Target, human Tankyrase-1: SNAERKEGEVAGLDMNISQFLKSLGLEHLRDIFETEQITLRVLADMGHEELKEIGINAYGHRHKLIKGVERLLGGQQGT

Starting antibody Fv: VH: EVQLVESGGGLVKPGGSLKLSCAASGFTFSKYDMSWVRQSPEKRLEWVATILPNGNNAYYPDSVKGRFTISRDNAKNTLYLQMSSLRSDDTAIYYCTRNDDDDHPEYYWGQGTILTVSS VL: DIVVTQSPKFMSTSAGDRVSITCKARQDLESFINWYQQKPGQSPKLLIYRASNRYTGVPDRFTGSGSGTDFTLTISSVQSEDVADYFCQQYLYSPTTFGAGTKLELK

Predicted complex (target, then binder):
Amino acid sequence: SNAERKEGEVAGLDMNISQFLKSLGLEHLRDIFETEQITLRVLADMGHEELKEIGINAYGHRHKLIKGVERLLGGQQGT
Amino acid sequence: EVQLVESGGGLVKPGGSLKLSCAASGFTFSKYDMSWVRQSPEKRLEWVATILPNGNNAYYPDSVKGRFTISRDNAKNTLYLQMSSLRSDDTAIYYCTRNDDDDHPEYYWGQGTILTVSS
Amino acid sequence: DIVVTQSPKFMSTSAGDRVSITCKARQDLESFINWYQQKPGQSPKLLIYRASNRYTGVPDRFTGSGSGTDFTLTISSVQSEDVADYFCQQYLYSPTTFGAGTKLELK
């Protein structure tokens, strides 16, 4: 048997956006993300400014999205 | 230093209109979300409008949606609130605020301008 | 809209006393609560952000605690300059909403 050694990093960004939103308690945002065609890889490049522009008005929602992506990347943002 | 100075408050009859202004200084105005928050005579605080830096995205709670319009002039560093169909429960101090988005949010408040809606 | 219930509504205390103000919600707010101080004749000023972080320049006697549905602002030794109204604010959900306030007075 073999195992995919690139698991955490690639697998994190391959997660379905709906599954990601559900994990944060934000599944009510799904329609916005579908309308704007925001995949998890696109979301990984978005900050507060971009999220507000697509209608994510609550600071706490944006904070959870941004921190959620950071957790999926597992500290890929190095030193 | 950040300064926010509101003006334009006054006494208005029910059904009337009034436009508030907020002069901003001490920061790059065009980079920040700006908001209006009001405080009733009973001291209740209520968010009433937010406008994004580009001036094209504005958000309102249901209590004022359709009656209030937030706008900004980035060339003049000025925030506005156009109010119409005013009611007695719009009586409040209106504060201009700057919202920050980082992990250390700062919420700067002006000194407020008073709107009284009374017959 | 998310209701945050603040208590007590009024508090009369002596200088040096320890006081606590609570802010409660029916929904899990995690840590997305701010606390503001509003002295007579002034606009609100930020004291505590994200439930427990003191804003720059806020004295150590002000402590925020709690998470989820129950939050507390504690003043460990009240000073005369602490006479003010205090408000909590939730900002996890839109629209952001504030507690009804607590008026702190000295005897």
């Amino acid at each position: 048997s073999n195992a995919e050694r690139k698991e955490g990093e690639v697998a994190g960004l391959d997660m379905n956006i709906s599954q990601f939103l559900k994990s944060l308690g934000l599944e009510h945002l799904r329609d916005i993300f579908e309308t704007e065609q925001i995949t998890l890889r696109v979301l990984a490049d978005m900050g507060h400014e971009e999220l507000k522009e697509i209608g994510i008005n609550a600071y706490g929602h944006r904070h959870k999205l941004i921190k959620g992506v950071e957790r999926l990347l597992g500290g890929q943002q190095g030193t | 230093e950040v300064q926010l100075v509101e003006s334009g408050g006054g006494l208005v009859k029910p059904g009337g209109s009034l436009k508030l202004s907020c002069a901003a200084s001490g920061f790059t105005f065009s980079k920040y979300d700006m908001s209006w928050v009001r405080q009733s005579p009973e001291k209740r605080l209520e968010w009433v409008a937010t406008i994004l830096p580009n001036g094209n995205n504005a958000y309102y709670p249901d209590s004022v949606k359709g009656r209030f319009t937030i706008s900004r002039d980035n060339a003049k560093n000025t925030l506005y609130l156009q109010m119409s169909s005013l009611r007695s429960d719009d009586t409040a101090i209106y504060y201009c605020t700057r919202n920050d988005d980082d992990d250390h949010p700062e919420y700067y408040w002006g000194q407020g301008t008073i709107l009284t809606v009374s017959s | 809209d998310i209701v945050v219930t603040q208590s007590p509504k009024f508090m009369s205390t002596s200088a040096g006393d320890r006081v606590s103000i609570t802010c409660k919600a029916r929904q899990d707010l995690e840590s997305f609560i701010n606390w503001y101080q509003q002295k007579p004749g002034q606009s609100p000023k930020l004291l505590i952000y994200r439930a427990s972080n003191r804003y720059t320049g806020v004295p150590d006697r002000f402590t925020g605690s709690g998470s989820g549905t129950d939050f507390t602002l504690t003043i460990s030794s009240v000073q005369s300059e602490d006479v003010a109204d205090y408000f909590c604010q939730q900002y996890l959900y839109s629209p952001t909403t504030f507690g009804a306030g607590t008026k702190l007075e000295l005897k």

The site was a mostly helical patch of the target, covering H48, E49, K52 and E53 and the stretch from N57 to K64. With each chain numbered sequentially, heavy D33 formed a salt bridge with target K52, and heavy D101 with target K52 and R62. Light F32, Y91 and L92 covered the target's Y59 to K64 segment, while light E30 paired with target K64. All structures and binding outcomes here were predicted, not measured. Each mutant was built from the incumbent, the best design so far, and compared with it.

The first mutant carried light R50D and S94L, and predicted binding was weaker. Light R50 had hydrogen-bonded to target H63, and light S94 had rested against target A58. Aspartate may have been too short or leucine too bulky, but the mutant could not be placed reliably, so the cause stayed open.

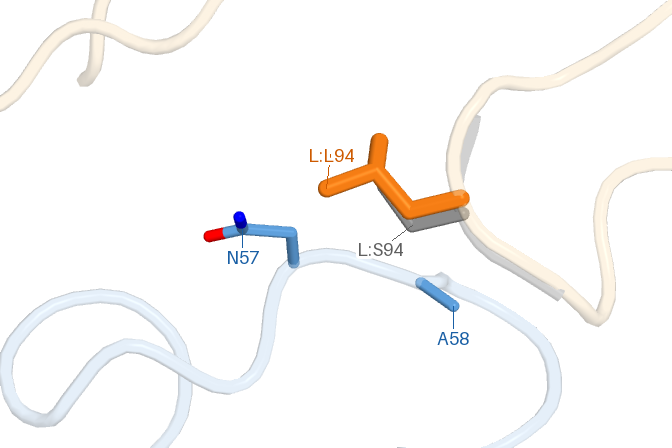
Light S94L near target N57 and A58, overlaid on the earlier pose, with the old side chain gray, the new one orange and the target blue. Each close-up shows one of several predicted models, with close polar atoms joined by dashes; the text follows the consensus of the predictions, so the two can differ.

With heavy D33E and D101H, computed binding went down sharply. No dependable pose emerged. Histidine removed the negative charge facing target K52 and R62, while glutamate kept the other charge on a longer arm. Either could have upset the salt bridges.

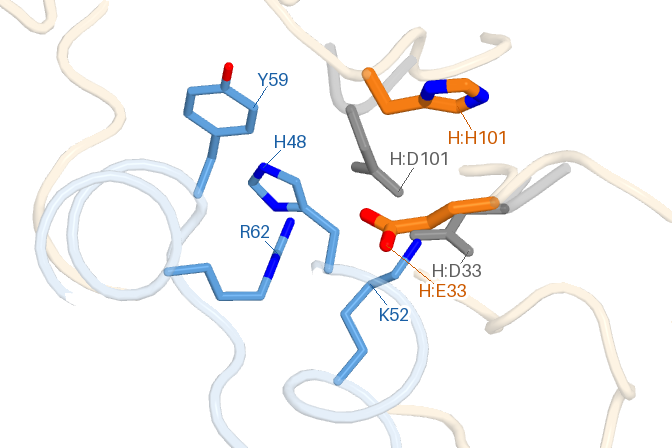
Heavy D33E and D101H, overlaid on the earlier pose, with target H48, K52, Y59 and R62.

Heavy D103R with light F32Y had a positive predicted effect and became the incumbent. The tyrosine kept the phenylalanine's contacts with target Y59, G60, H63 and K64 and added a hydrogen bond to H63, which light R50 stopped making. Heavy 103, previously peripheral, bonded to target Y59 through its backbone. Both swaps plausibly contributed.

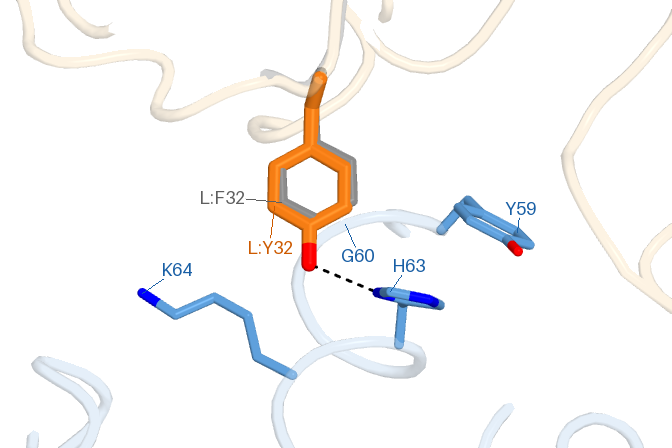
Light F32Y beside target Y59, G60, H63 and K64.

Predicted binding was essentially unchanged by heavy N57H and light Y91E, so the incumbent stayed. The histidine reached target E53 and bonded to the backbone of target K52, but heavy Y59 lost its own bond there. Light E91 still touched target Y59 and kept the backbone bond to G60, suggesting that a ring was dispensable here.

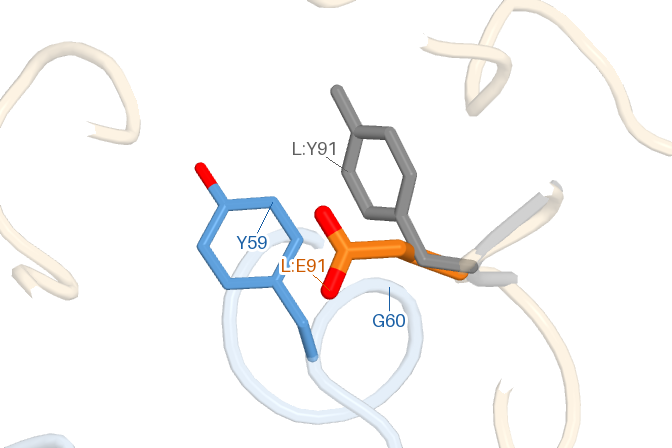
Light Y91E against target Y59 and G60.

Next came heavy D33S and light Y32H, with a strongly negative predicted effect. Serine could not replace the salt bridge to target K52, and histidine offered a smaller ring to the surface around target H63. With the pose uncertain, these remained only possible causes.

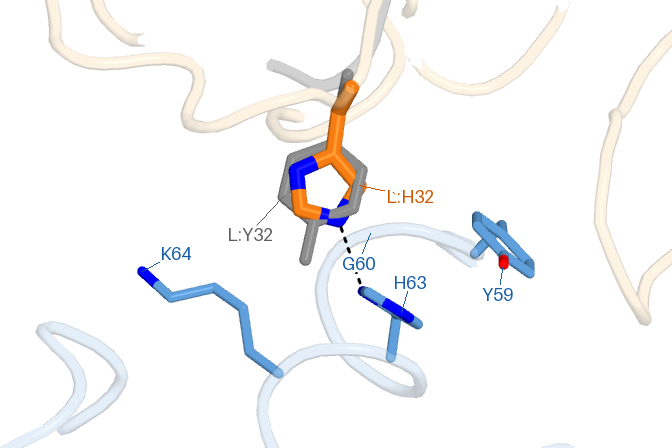
Light Y32H with target Y59, G60, H63 and K64.

Heavy H104V and light L92H made predicted binding much weaker. Heavy H104 had only grazed target Y59, whereas light L92 had lain against target G60 and bonded to H61 through its backbone. A polar ring may have suited that spot poorly, though there was no trustworthy pose to confirm it.

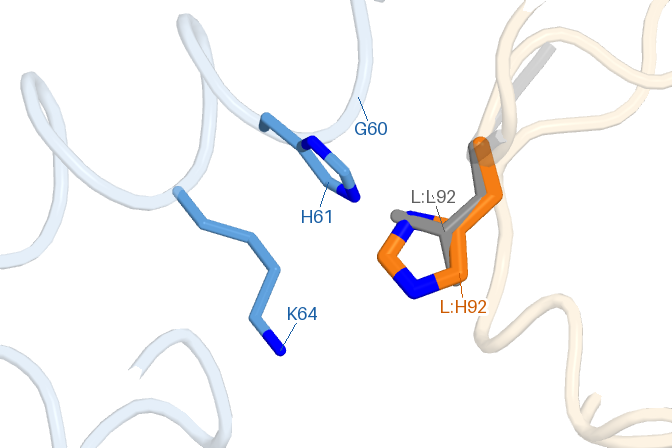
Light L92H near target G60, H61 and K64.

When light R50H was paired with light L92G, computed binding fell steeply, and the model settled on no clear arrangement. Light R50 had been making little contact with target H63. Glycine removed the side chain covering target G60 and may have loosened the loop, making it the likelier, though unproven, cause.

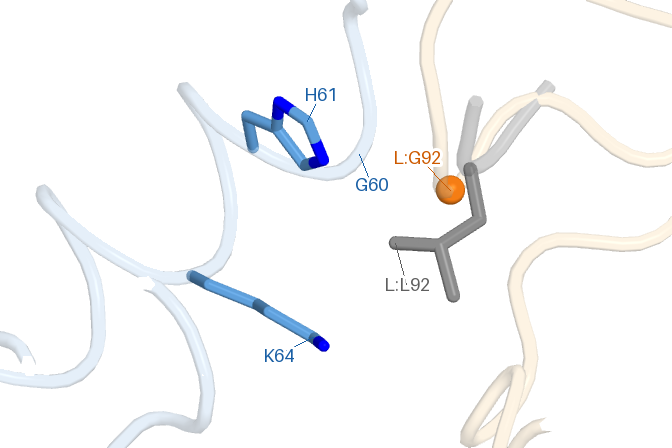
Light L92G near target G60, H61 and K64.

For light Y32F with light L92F, the predicted effect was negative. The larger ring at light 92 extended its contacts from target G60 to H61 and K64. Light 32, however, lost its hydrogen bond to target H63 and its contact with K64, which may have outweighed that gain.

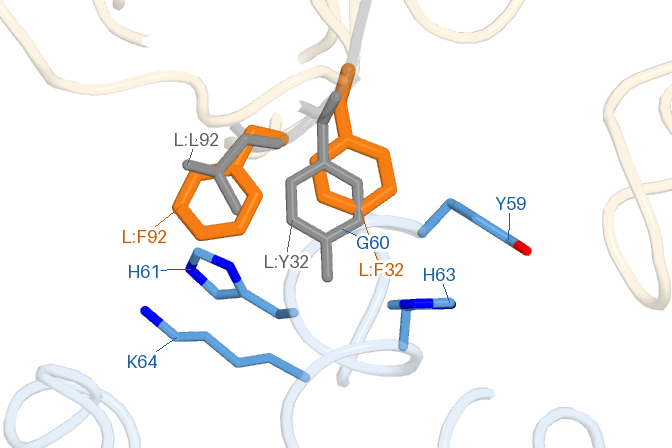
Light Y32F and L92F with target Y59, G60, H61, H63 and K64.

Combining heavy Y59N, light Y91E and light L92F sent computed binding up, and all three were carried forward. Light F92 again spread over target G60, H61 and K64, this time with light Y32 in place. Light E91 added a backbone bond to target Y59, which light R50 also engaged. These gains apparently outweighed heavy 59 losing its bond to the backbone of target K52, although no swap could be credited alone.

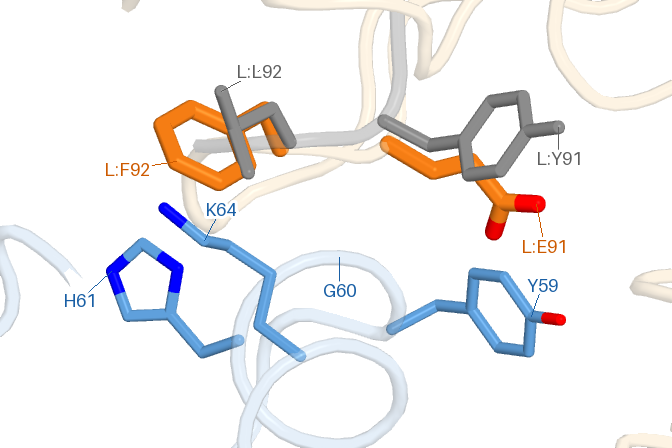
Light Y91E and L92F with target Y59, G60, H61 and K64.

A mutant bearing heavy D33S, heavy P105L and light Y32F had far weaker predicted binding. It removed a charge paired with target K52, the proline resting on target Y59 and the hydroxyl bonded to target H63. Heavy D33 had sat near the like-charged target E49, but any relief evidently did not compensate. The resulting pose was too uncertain to interpret.

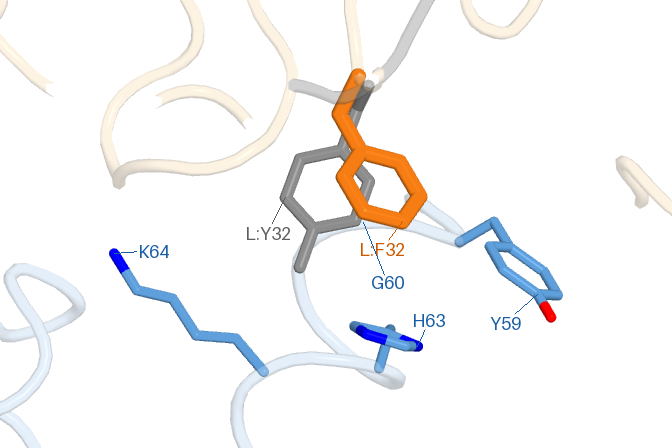
Light Y32F beside target Y59, G60, H63 and K64.

Heavy N59Y and H104R lowered computed binding. The restored tyrosine regained its bond to the backbone of target K52, but the arginine found no stable partner. Elsewhere, heavy L52 left target E53 and light R50 lost its bond to target Y59, so one recovered contact seemed to come at the expense of others.

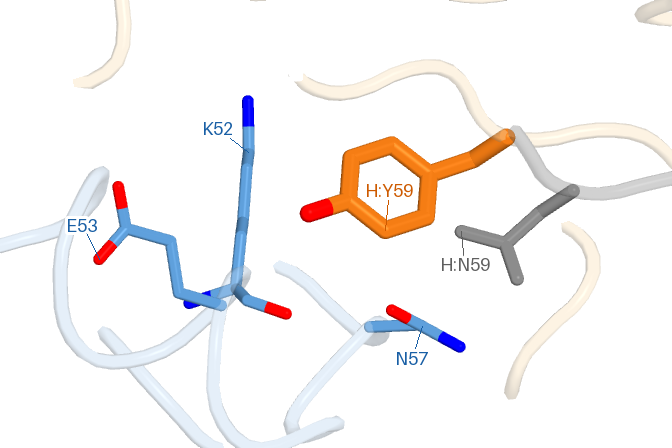
Heavy N59Y near target K52, E53 and N57.

The predicted effect of heavy D101F, light Y32F and light E91Y was strongly negative. Heavy F101 retained only its contact with target Y59, giving up H48, K52 and R62. Neighboring heavy D102 took over the salt bridges, suggesting that this pocket favored an acid. The light swaps also cost hydrogen bonds to target H63 and Y59.

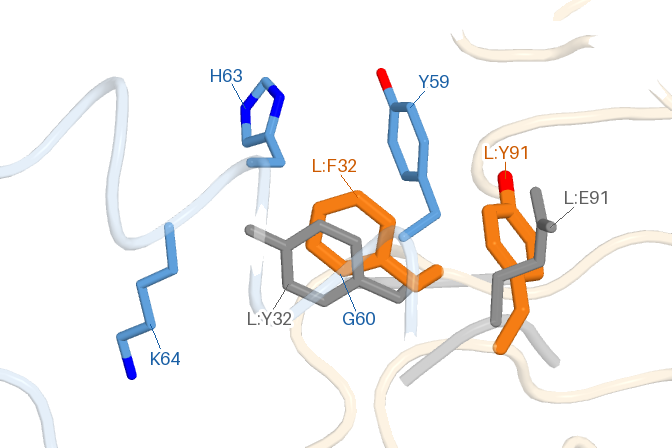
Light Y32F and E91Y with target Y59, G60, H63 and K64.

Predicted binding weakened with light R50Q and Y93L. The arginine had hydrogen-bonded to target Y59 and lain against both Y59 and H63, while the shorter glutamine merely brushed H63. Light 93 was marginal before and after, so lost reach at light 50 seemed the better explanation.

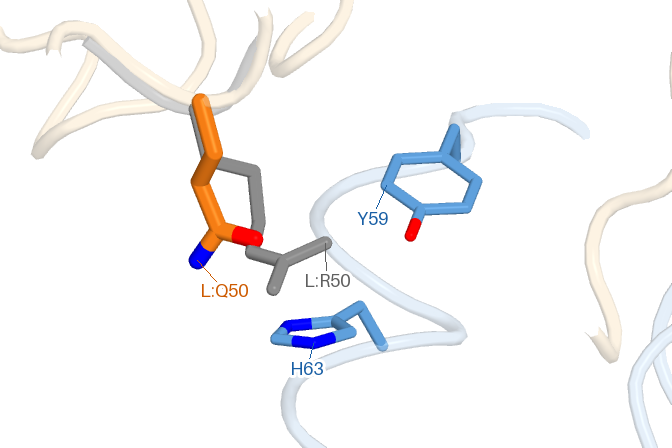
Light R50Q beside target Y59 and H63.

Light E91P with light Y93K drove computed binding far down. The proline kept the backbone bonds to target Y59 and G60, and the lysine stayed at the edge near target A58. Heavy P53 lost touch with target E49 and light F92 with target H61, but the contacts did not explain so large a drop.

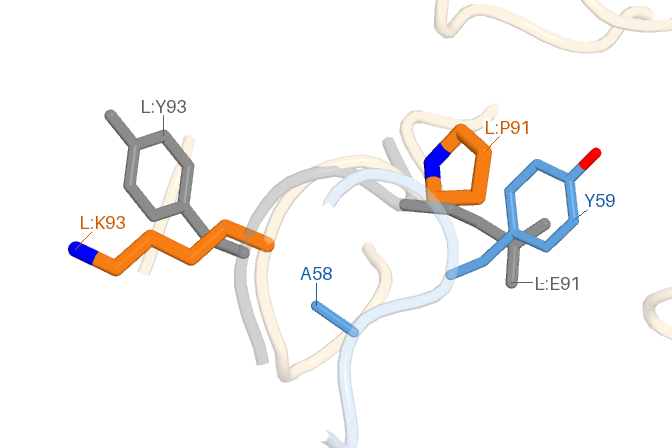
Light E91P and Y93K near target A58 and Y59.

Heavy P53A and light R50W gave stronger predicted binding and were both kept. Alanine, which has the backbone NH that proline lacks, made a backbone hydrogen bond to target E49. Tryptophan preserved the bond to target Y59 and set a broad aromatic face against Y59 and H63. Light 50 therefore appeared to need size and a hydrogen-bonding group more than charge, though the two swaps were not tested separately.

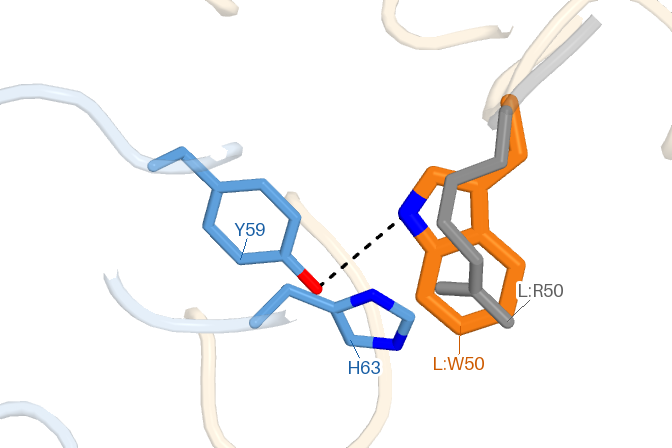
Light R50W against target Y59 and H63.

After heavy N57K and light F92S, computed binding dropped heavily. Serine kept the backbone bond to target H61 but lost the ring's coverage of G60, H61 and K64. The lysine touched target G55, while heavy A53 lost its bond to target E49 and heavy D101 its hold on target H48, hinting at a wider shift.

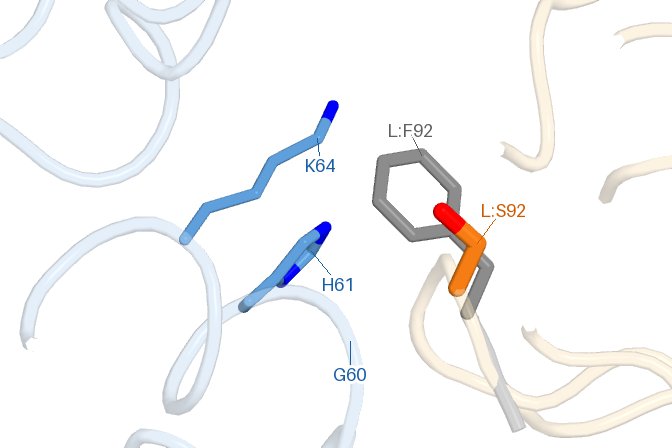
Light F92S with target G60, H61 and K64.

Heavy N57H, heavy D101Y and light E30D together had a large negative predicted effect. Light D30 still paired with target K64, and heavy 57 remained peripheral. Heavy Y101 kept the contacts with target H48 and Y59 but lost the salt bridges to K52 and R62, the most probable cause.

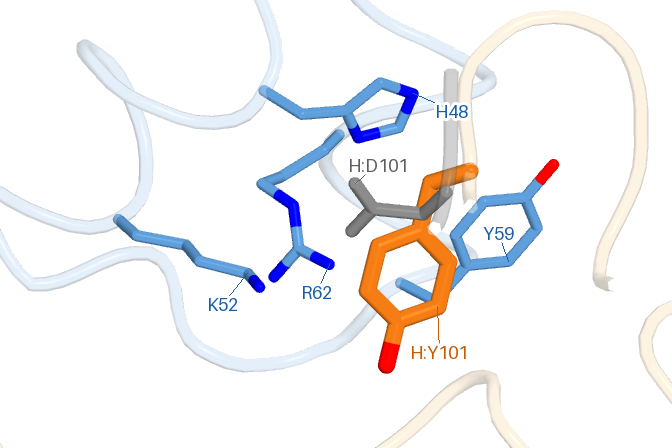
Heavy D101Y with target H48, K52, Y59 and R62.

The best design overall carried heavy P53A, Y59N and D103R with light F32Y, R50W, Y91E and L92F. Its predicted binding was much stronger than the starting antibody's, and its modelled interface was moderately confident.

Final Fv: VH: EVQLVESGGGLVKPGGSLKLSCAASGFTFSKYDMSWVRQSPEKRLEWVATILANGNNANYPDSVKGRFTISRDNAKNTLYLQMSSLRSDDTAIYYCTRNDDDRHPEYYWGQGTILTVSS VL: DIVVTQSPKFMSTSAGDRVSITCKARQDLESYINWYQQKPGQSPKLLIYWASNRYTGVPDRFTGSGSGTDFTLTISSVQSEDVADYFCQQEFYSPTTFGAGTKLELK

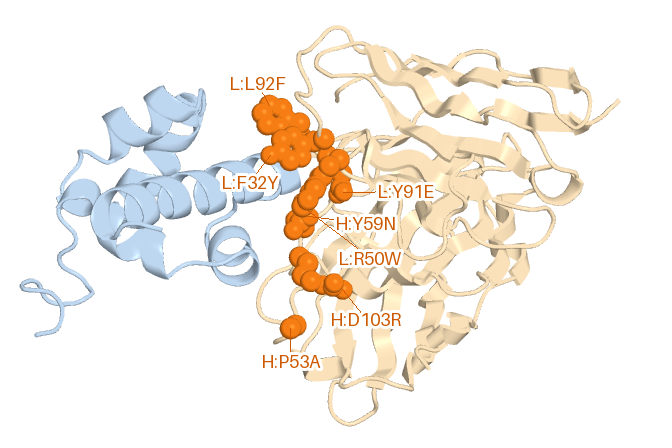
The final complex, with the target pale blue, the binder pale orange and side chains differing from the start as orange spheres.

The predictions favored acids facing the target's basic residues: aspartate at heavy 33 for K52, aspartate at heavy 101 for K52 and R62, and an acid at light 30 for K64. Along the target's Y59 to K64 segment they favored large aromatics, with tyrosine at light 32 bonding to H63, tryptophan at light 50 against Y59 and H63, and phenylalanine at light 92 over G60, H61 and K64. Backbone bonds from heavy A53 to target E49, and from light E91 to target Y59 and G60, completed the interface.

The changes to avoid, by these predictions, were replacing either heavy aspartate, losing the tyrosine at light 32, shortening light 50, making light 92 small or polar, and perhaps placing proline at light 91. Because swaps always came in groups, these preferences were inferences, best supported where the same pattern recurred across mutants.